The starting design is a 64-residue minibinder against protease synthase and sporulation negative regulatory protein PAI 1 from Fructilactobacillus sanfranciscensis. All structures and binding effects described here are computed, not measured.

Target sequence: MVTQLEQSNCAFYFIMKDGNTAGYTKLNFAEAQTETYDGESVEIEKLYVLPAFKRQGLGRKLLEFAEETAKQDHAEYLWLGVWSDNDKALAFYHEIGFKQTTTHTFNLGDDPQTDFVMVKKLQK

Starting design: SPPEYIVRISPGSDVSPATLARFVKEMRFIMSEDLYRELRRRYDAARSKEEAARVLETLLRRLR

Structure prediction before any mutation:
């Protein structure tokens, strides 16, 4: 049975802890990705851990899941955007093997914001 | 085994109706108030588990 989600080339996942929804991620494949790169890649468009569940390693578990999913999809790299002023997230992603490669500007109302694109090359 | 696990949200999932209802309630923590109000309205109006799961999937695509 083929679902609309598989046809849309994106997937949503919850991480559950102790019977509670603790966070979620949205992964984009192929044409569903918000940017185009050479080679096969998977985008983490959303990754969020609820405040009550932060600092328990759940963000890392979602990232590990995303990396494994991307490897199963035969992707060469995993990528995401991080707001340039989010020093904690930048340090976290760098610690786990992401590298900054470029920037994007988006608007929040009249206040332009800059995202860094961070990329992790995947190994077998 | 670890006390946490990851579950895919999709139409036609084997997720029980009770589990799906719990997911929808927890979305209030990750959606804006306006988006969550729309989710509740459409979810409560859904006629089947499959329609309800599709509503959730659709509104999750609108998260920033």
């Amino acid at each position: 049975m083929v679902t609309q989600l598989e046809q849309s080339n994106c997937a949503f996942y919850f991480i559950m802890k102790d019977g509670n929804t603790a966070g979620y991620t949205k992964l984009n494949f192929a044409e569903a990705q918000t940017e185009t790169y050479d080679g096969e890649s998977v985008e983490i468009e959303k990754l969020y851990v609820l405040p009550a569940f932060k600092r328990q390693g759940l963000g890392r578990k979602l990232l590990e899941f995303a990396e494994e999913t991307a490897k199963q999809d035969h992707a060469e790299y995993l990528w995401l955007g991080v707001w340039s002023d989010n020093d904690k997230a930048l340090a976290f992603y760098h610690e786990i093997g992401f590298k900054q490669t470029t920037t994007h500007t988006f608007n929040l109302g009249d206040d332009p914001q800059t995202d860094f694109v961070m990329v992790k090359k995947l190994q077998k | 085994s670890p006390p946490e696990y990851i579950v895919r949200i999709s139409p036609g999932s084997d997720v029980s109706p009770a589990t799906l209802a719990r997911f929808v309630k927890e979305m209030r923590f990750i959606m804006s108030e306006d988006l969550y109000r729309e989710l509740r309205r459409r979810y409560d109006a859904a006629r089947s588990k499959e329609e309800a799961a599709r509503v959730l999937e659709t509104l999750l695509r609108r998260l920033r």

The binder's first strand pairs with the target strand containing F12, F14 and M16. Its first helix lies against target F14, M16, T21 and Y24, and its third helix against target L5 and F12. Below, residues belong to the binder unless marked as the target's.

## Trial 1: Y5->L/R8->V

Y5 shares a backbone hydrogen bond with target M16 and rests against it, while R8 contacts target Y13. After Y5->L/R8->V, the binder is predicted to lose affinity relative to the running best, here the starting design. No reliable bound arrangement emerges, so contacts cannot explain the loss.

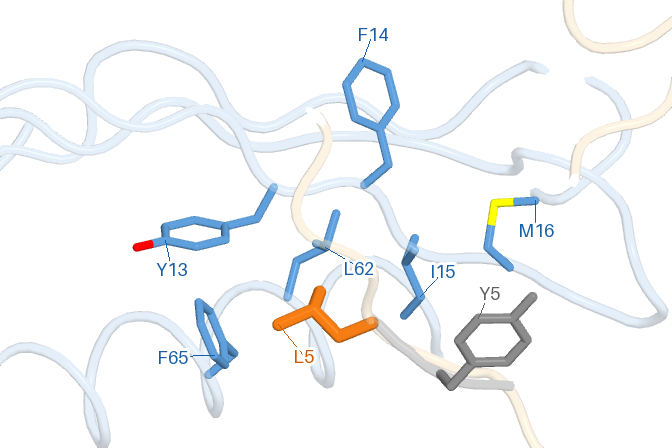
Y5->L near target Y13, I15 and M16, with the old side chain gray, the new one orange and target residues blue. Each close-up shows one of several predicted models, with close polar atoms joined by dashes; a bond that most other predictions lack is treated as absent in the text.

## Trial 2: I9->V

I9 pairs with the backbone of target F12 and touches target F14. In predicted binding, I9->V is neither a gain nor a loss. Valine preserves both interactions and also meets target F12 and Y13, so the smaller branched side chain seems sufficient. The starting design stays.

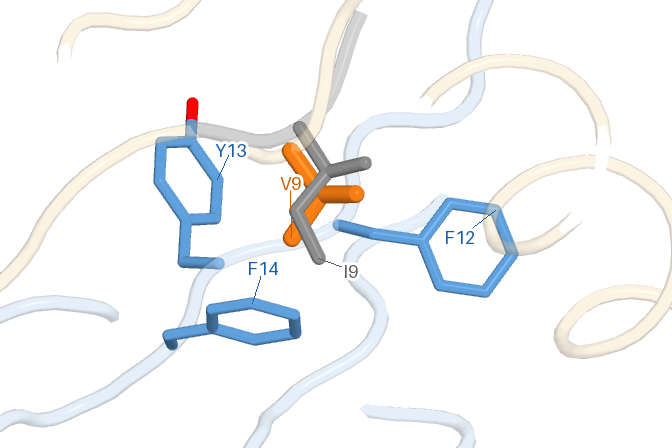
I9->V beside target F12, Y13 and F14.

## Trial 3: L63->Q

L63, near the C terminus, leans on target Y24. Carrying L63->Q, the modelled complex appears as stable as the running best, which is retained. Glutamine only grazes target Y24 and K46, suggesting that the leucine contact contributes little here.

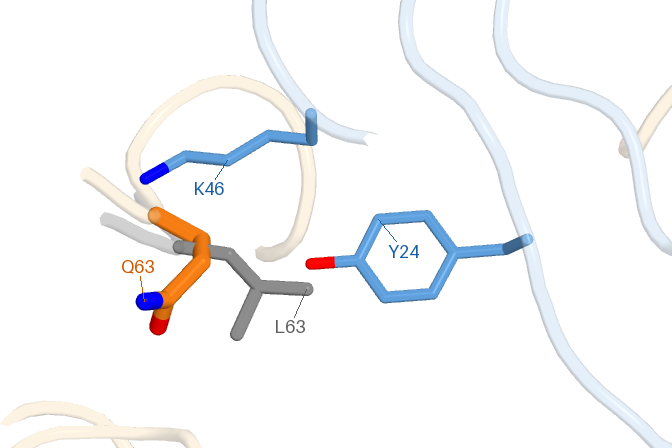
L63->Q beside target Y24 and K46.

## Trial 4: Y5->I/R22->Y

Y5 pairs with target M16, and R22 hydrogen-bonds to target N20 and the backbone of target G19. Given Y5->I/R22->Y, the binder is expected to bind worse. It cannot be placed with confidence. Both losing variants so far replace Y5, which hints that tyrosine matters, though neither isolates it.

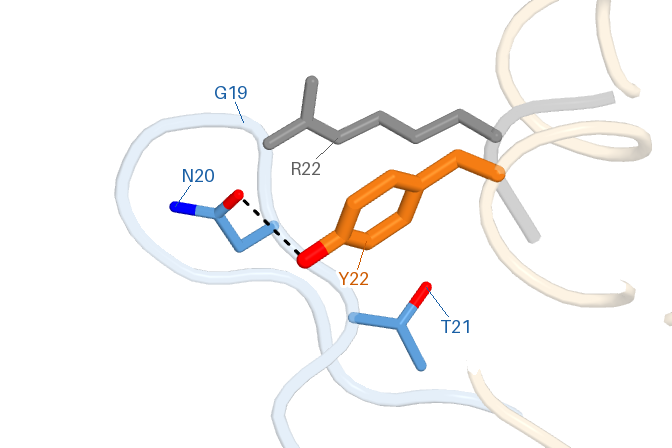
R22->Y near target G19, N20 and T21.

## Trial 5: E57->L/R61->D

In the third helix, E57 and R61 both touch target L5 and F12, and R61 hydrogen-bonds to target S8. After E57->L/R61->D, the binder shows a large predicted gain in affinity and becomes the running best.

L57 sits against target F12. D61 forms a salt bridge with target K26 and a backbone hydrogen bond to target K46, although it approaches the negative charge of target E45. Leucine plausibly suits the aromatic surface better than glutamate, while aspartate complements the lysine. Their separate contributions are unknown.

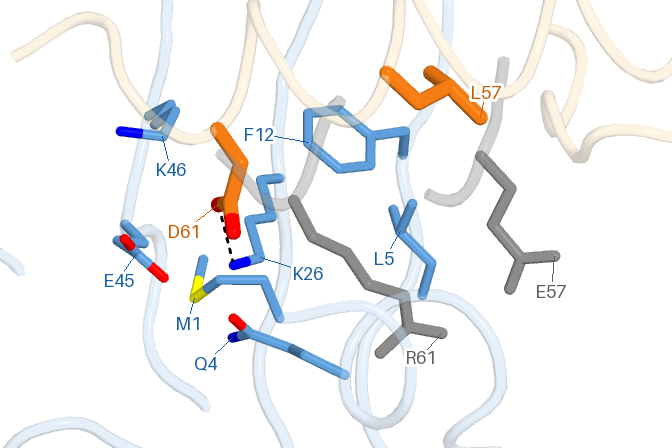
E57->L/R61->D among target L5, F12, K26, E45 and K46.

## Trial 6: E4->L/I9->V

E4 forms salt bridges with target K17 and K61 and touches target I15 and L58; I9 meets target F12 and F14. In computed binding, E4->L/I9->V is an improvement, and both mutations are carried forward.

L4 keeps the same neighbours without the salt bridges, and V9 preserves the backbone pairing. Since I9->V alone is neutral in the starting design, L4 is the likelier contributor. Exposed salt bridges often yield little energy, whereas leucine can bury nonpolar surface, including the hydrocarbon stems of lysines.

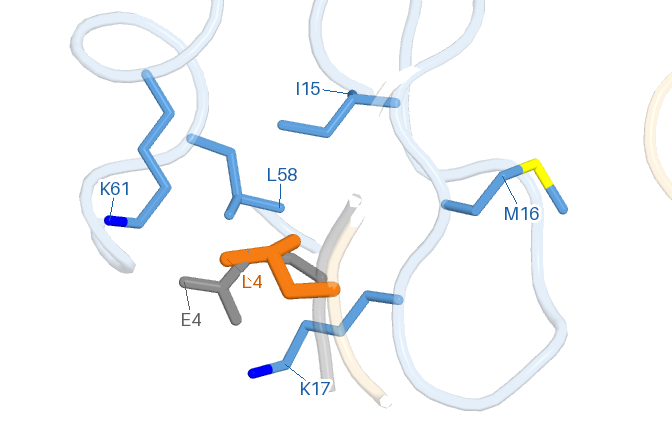
E4->L among target I15, K17, L58 and K61.

## Trial 7: L56->E/L57->V

L56 only brushes target F14, whereas L57 nestles among target L5, F12 and F14. Carrying L56->E/L57->V, the modelled complex appears far less stable than the running best. Its geometry is uncertain, but adding charge and shortening a side chain beside this hydrophobic patch could each be costly.

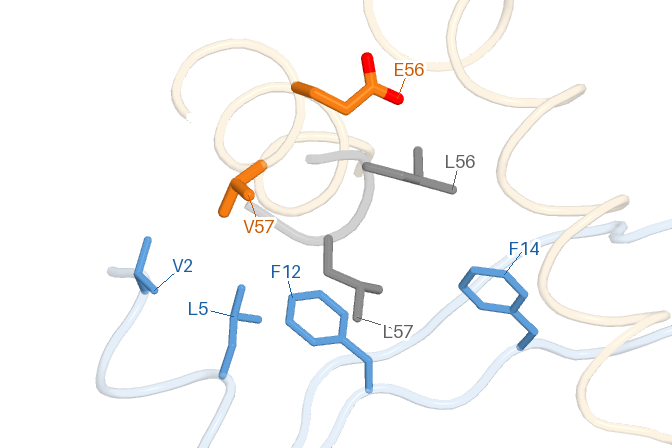
L56->E/L57->V laid onto the earlier design's pose, near target L5, F12 and F14.

## Trial 8: L20->W

L20, in the first helix, scarcely reaches target F14. Given L20->W, the binder is expected to bind no differently, and leucine stays. Tryptophan does settle against target F14, but I30 loses contact with target L50, perhaps offsetting any benefit.

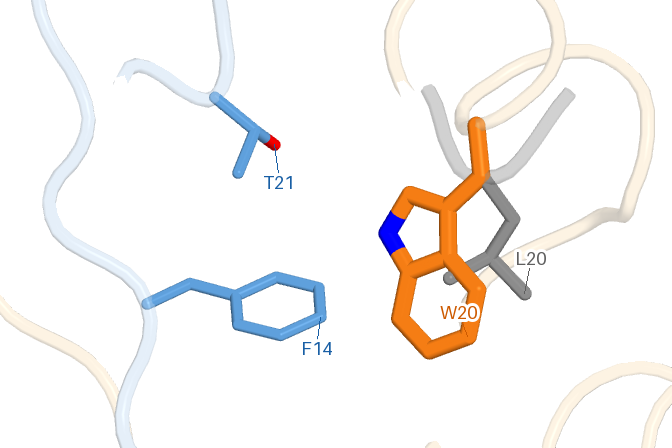
L20->W near target F14 and T21.

## Trial 9: L57->A/L63->I

L57 contacts target L5, F12 and F14; L63 touches target Y24 and Y48 and makes a backbone hydrogen bond to target K46. After L57->A/L63->I, predicted affinity falls sharply. A57 reaches only target F12, and I63 keeps only the hydrogen bond. Reduced hydrophobic burial is the likely cause. Together with trial 7, this points toward position 57 without isolating it.

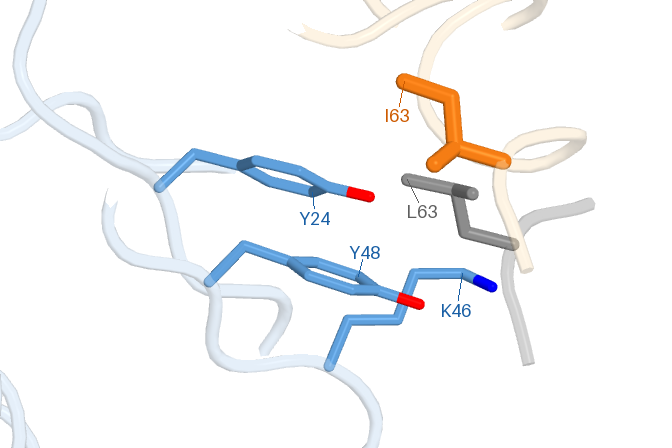
L63->I beside target Y24, K46 and Y48.

## Trial 10: L60->F

L60 fits against target F14 and Y24, with a backbone hydrogen bond to the latter. In predicted binding, L60->F is a large step backward. The ring touches target F12, F14 and Y24, but the hydrogen bond disappears and L57 separates from target F14. The extra bulk probably disturbs a close fit.

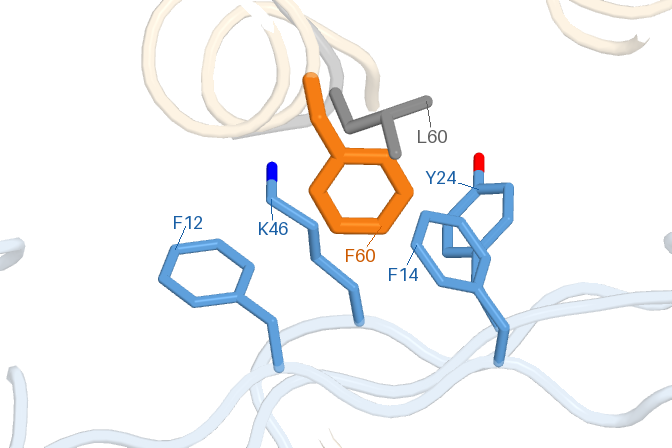
L60->F among target F12, F14 and Y24.

## Trial 11: F23->I

F23 lies against target F14, T21, Y24 and L50. Carrying F23->I, the modelled complex appears more stable, and this variant becomes the running best. I23 contacts target F14 and M16, while R22 settles against target G19 and E26 gains a hydrogen bond to the backbone of target T21. The smaller side chain may let the first helix seat better.

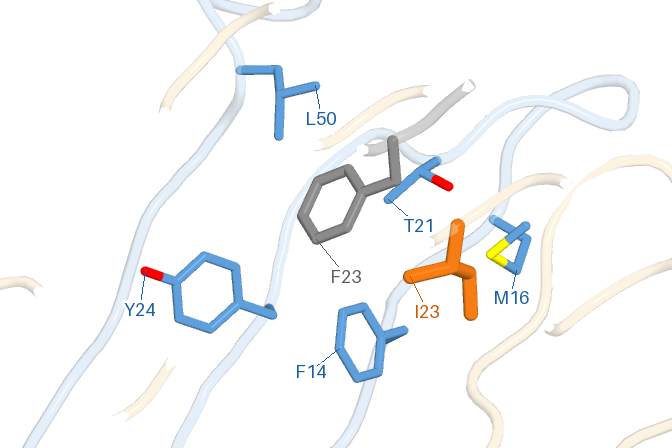
F23->I among target F14, M16, T21, Y24 and L50.

## Trial 12: E50->H

E50, in the third helix, has no lasting contact with the target. Given E50->H, the binder is expected to bind about as well, and glutamate stays. Histidine also makes no persistent contact, which probably explains the indifference.

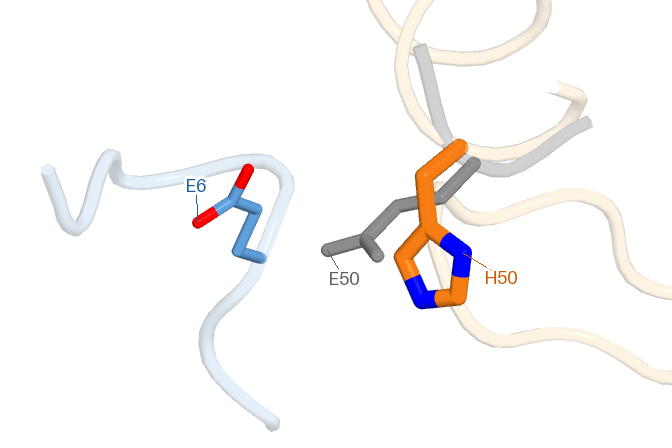
E50->H shown with target E6.

## Trial 13: I23->K/L56->Y

I23 rests on target F14 and M16, while L56 skims target F14. After I23->K/L56->Y, the binder shows a large predicted loss in affinity. K23 trades its nonpolar contacts for a hydrogen bond to target T21, Y56 remains peripheral, and L57 leaves target F12 and F14. Lysine likely suits this hydrophobic surface poorly, though the tyrosine may contribute too.

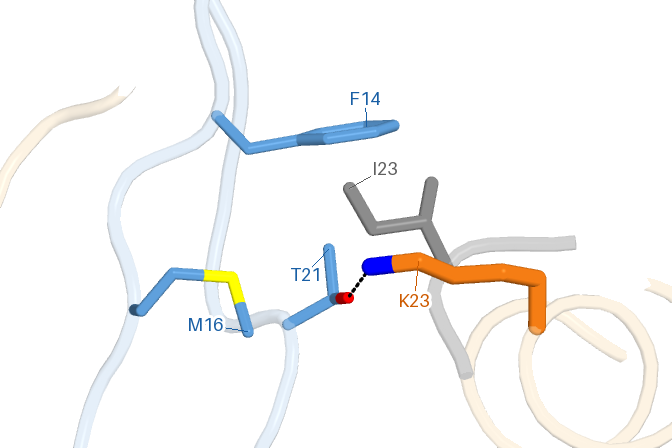
I23->K near target F14, M16 and T21.

## Trial 14: L4->Y/R22->S

L4 touches target I15, K17, L58 and K61, and R22 hydrogen-bonds to the backbone of target G19. In computed binding, L4->Y/R22->S is neither a gain nor a loss, so the running best stands. Y4 retains target I15 and K61, while S22 loses the hydrogen bond. Both positions seem tolerant, unless opposing effects cancel.

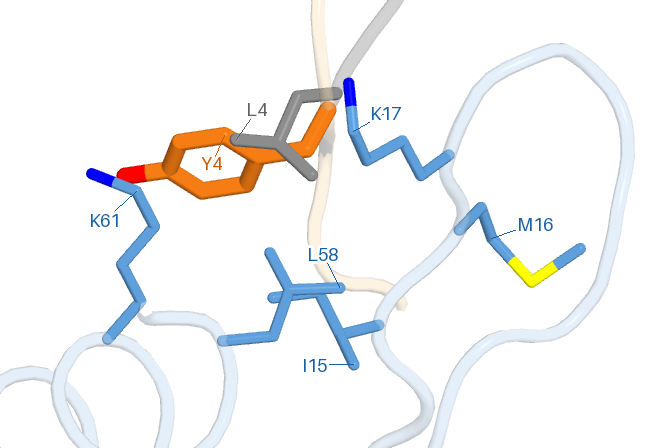
L4->Y among target I15, K17, L58 and K61.

## Trial 15: E26->Q/M27->R

E26 contacts target N20 and hydrogen-bonds to the backbone and side chain of target T21; M27 lightly touches target F14 and T21. Carrying E26->Q/M27->R, the modelled complex appears much less stable. Q26 still touches target T21 but lacks the hydrogen bonds, and R27 finds no steady partner. Either the lost bonds or the new charge near a nonpolar surface could be responsible.

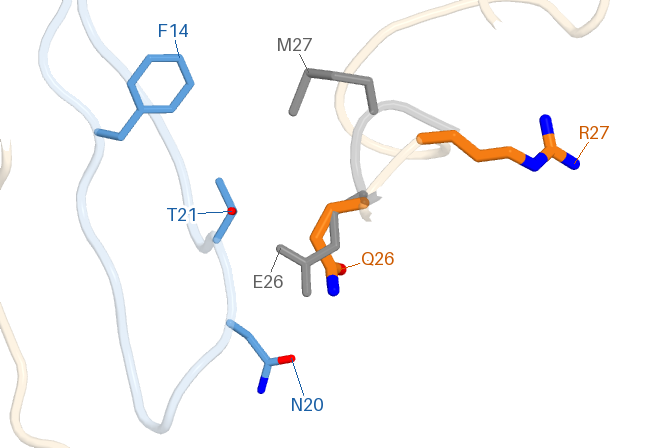
E26->Q/M27->R near target F14, N20 and T21.

## Trial 16: V7->Y/R64->W

V7 pairs with the backbone of target F14 and leans on target M16, while R64 hardly reaches target K46. Given V7->Y/R64->W, the binder is expected to bind far worse. Y7 keeps the pairing and touches target F14 and M16, and W64 meets target Y48. However, R22, I23 and I30 all lose contacts, suggesting that added bulk displaces the first helix.

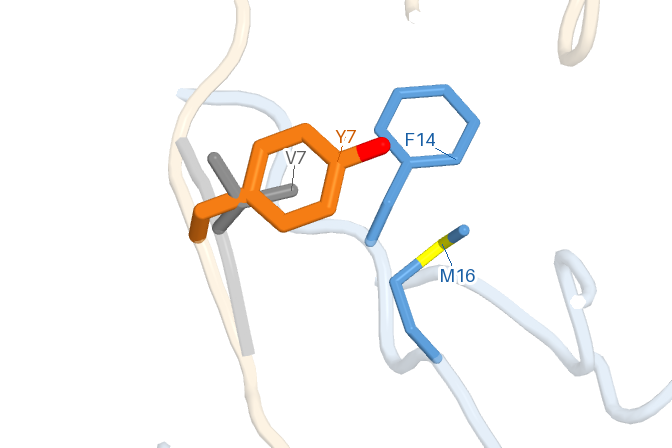
V7->Y beside target F14 and M16.

## The resulting design

The best design overall comes from trial 11. It carries E4->L/I9->V/F23->I/E57->L/R61->D, has a confidently modelled interface, and is predicted to bind far better than the start.

Final sequence: SPPLYIVRVSPGSDVSPATLARIVKEMRFIMSEDLYRELRRRYDAARSKEEAARVLLTLLDRLR

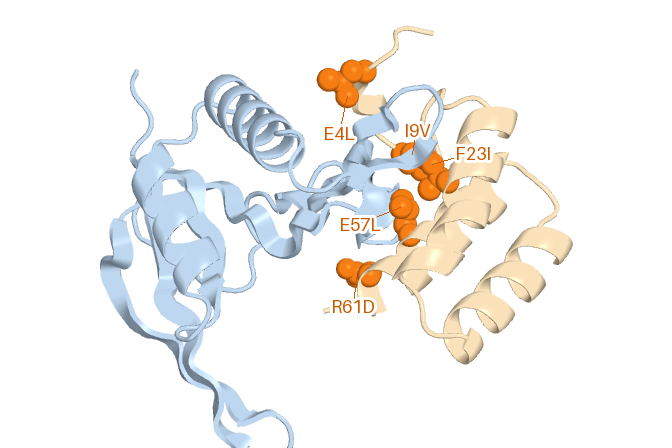
The whole final complex, with the target pale blue, the binder pale orange and side chains that differ from the start as orange spheres.

Against this target, the predictions favor backbone pairing from binder positions 5, 7 and 9 to target M16, F14 and F12. Along that stretch, they lean toward an uncharged, hydrophobic residue at 4, tyrosine at 5 and compact branched side chains at 7 and 9.

Over the hydrophobic face of that target strand, they favor medium-sized aliphatic residues: isoleucine at 23 and leucine at 57 and 60. At its rim, they favor glutamate at 26 for target T21 and aspartate at 61 for target K26. Of these five helix preferences, only those at 23 and 60 rest on single mutations.

The predictions argue against phenylalanine at 23 or 60 and, less directly, against shortening 57, enlarging 7 or placing charge at 23, 27 or 56. They favor side chains that fit without displacing their neighbours over larger ones that simply touch more of the target.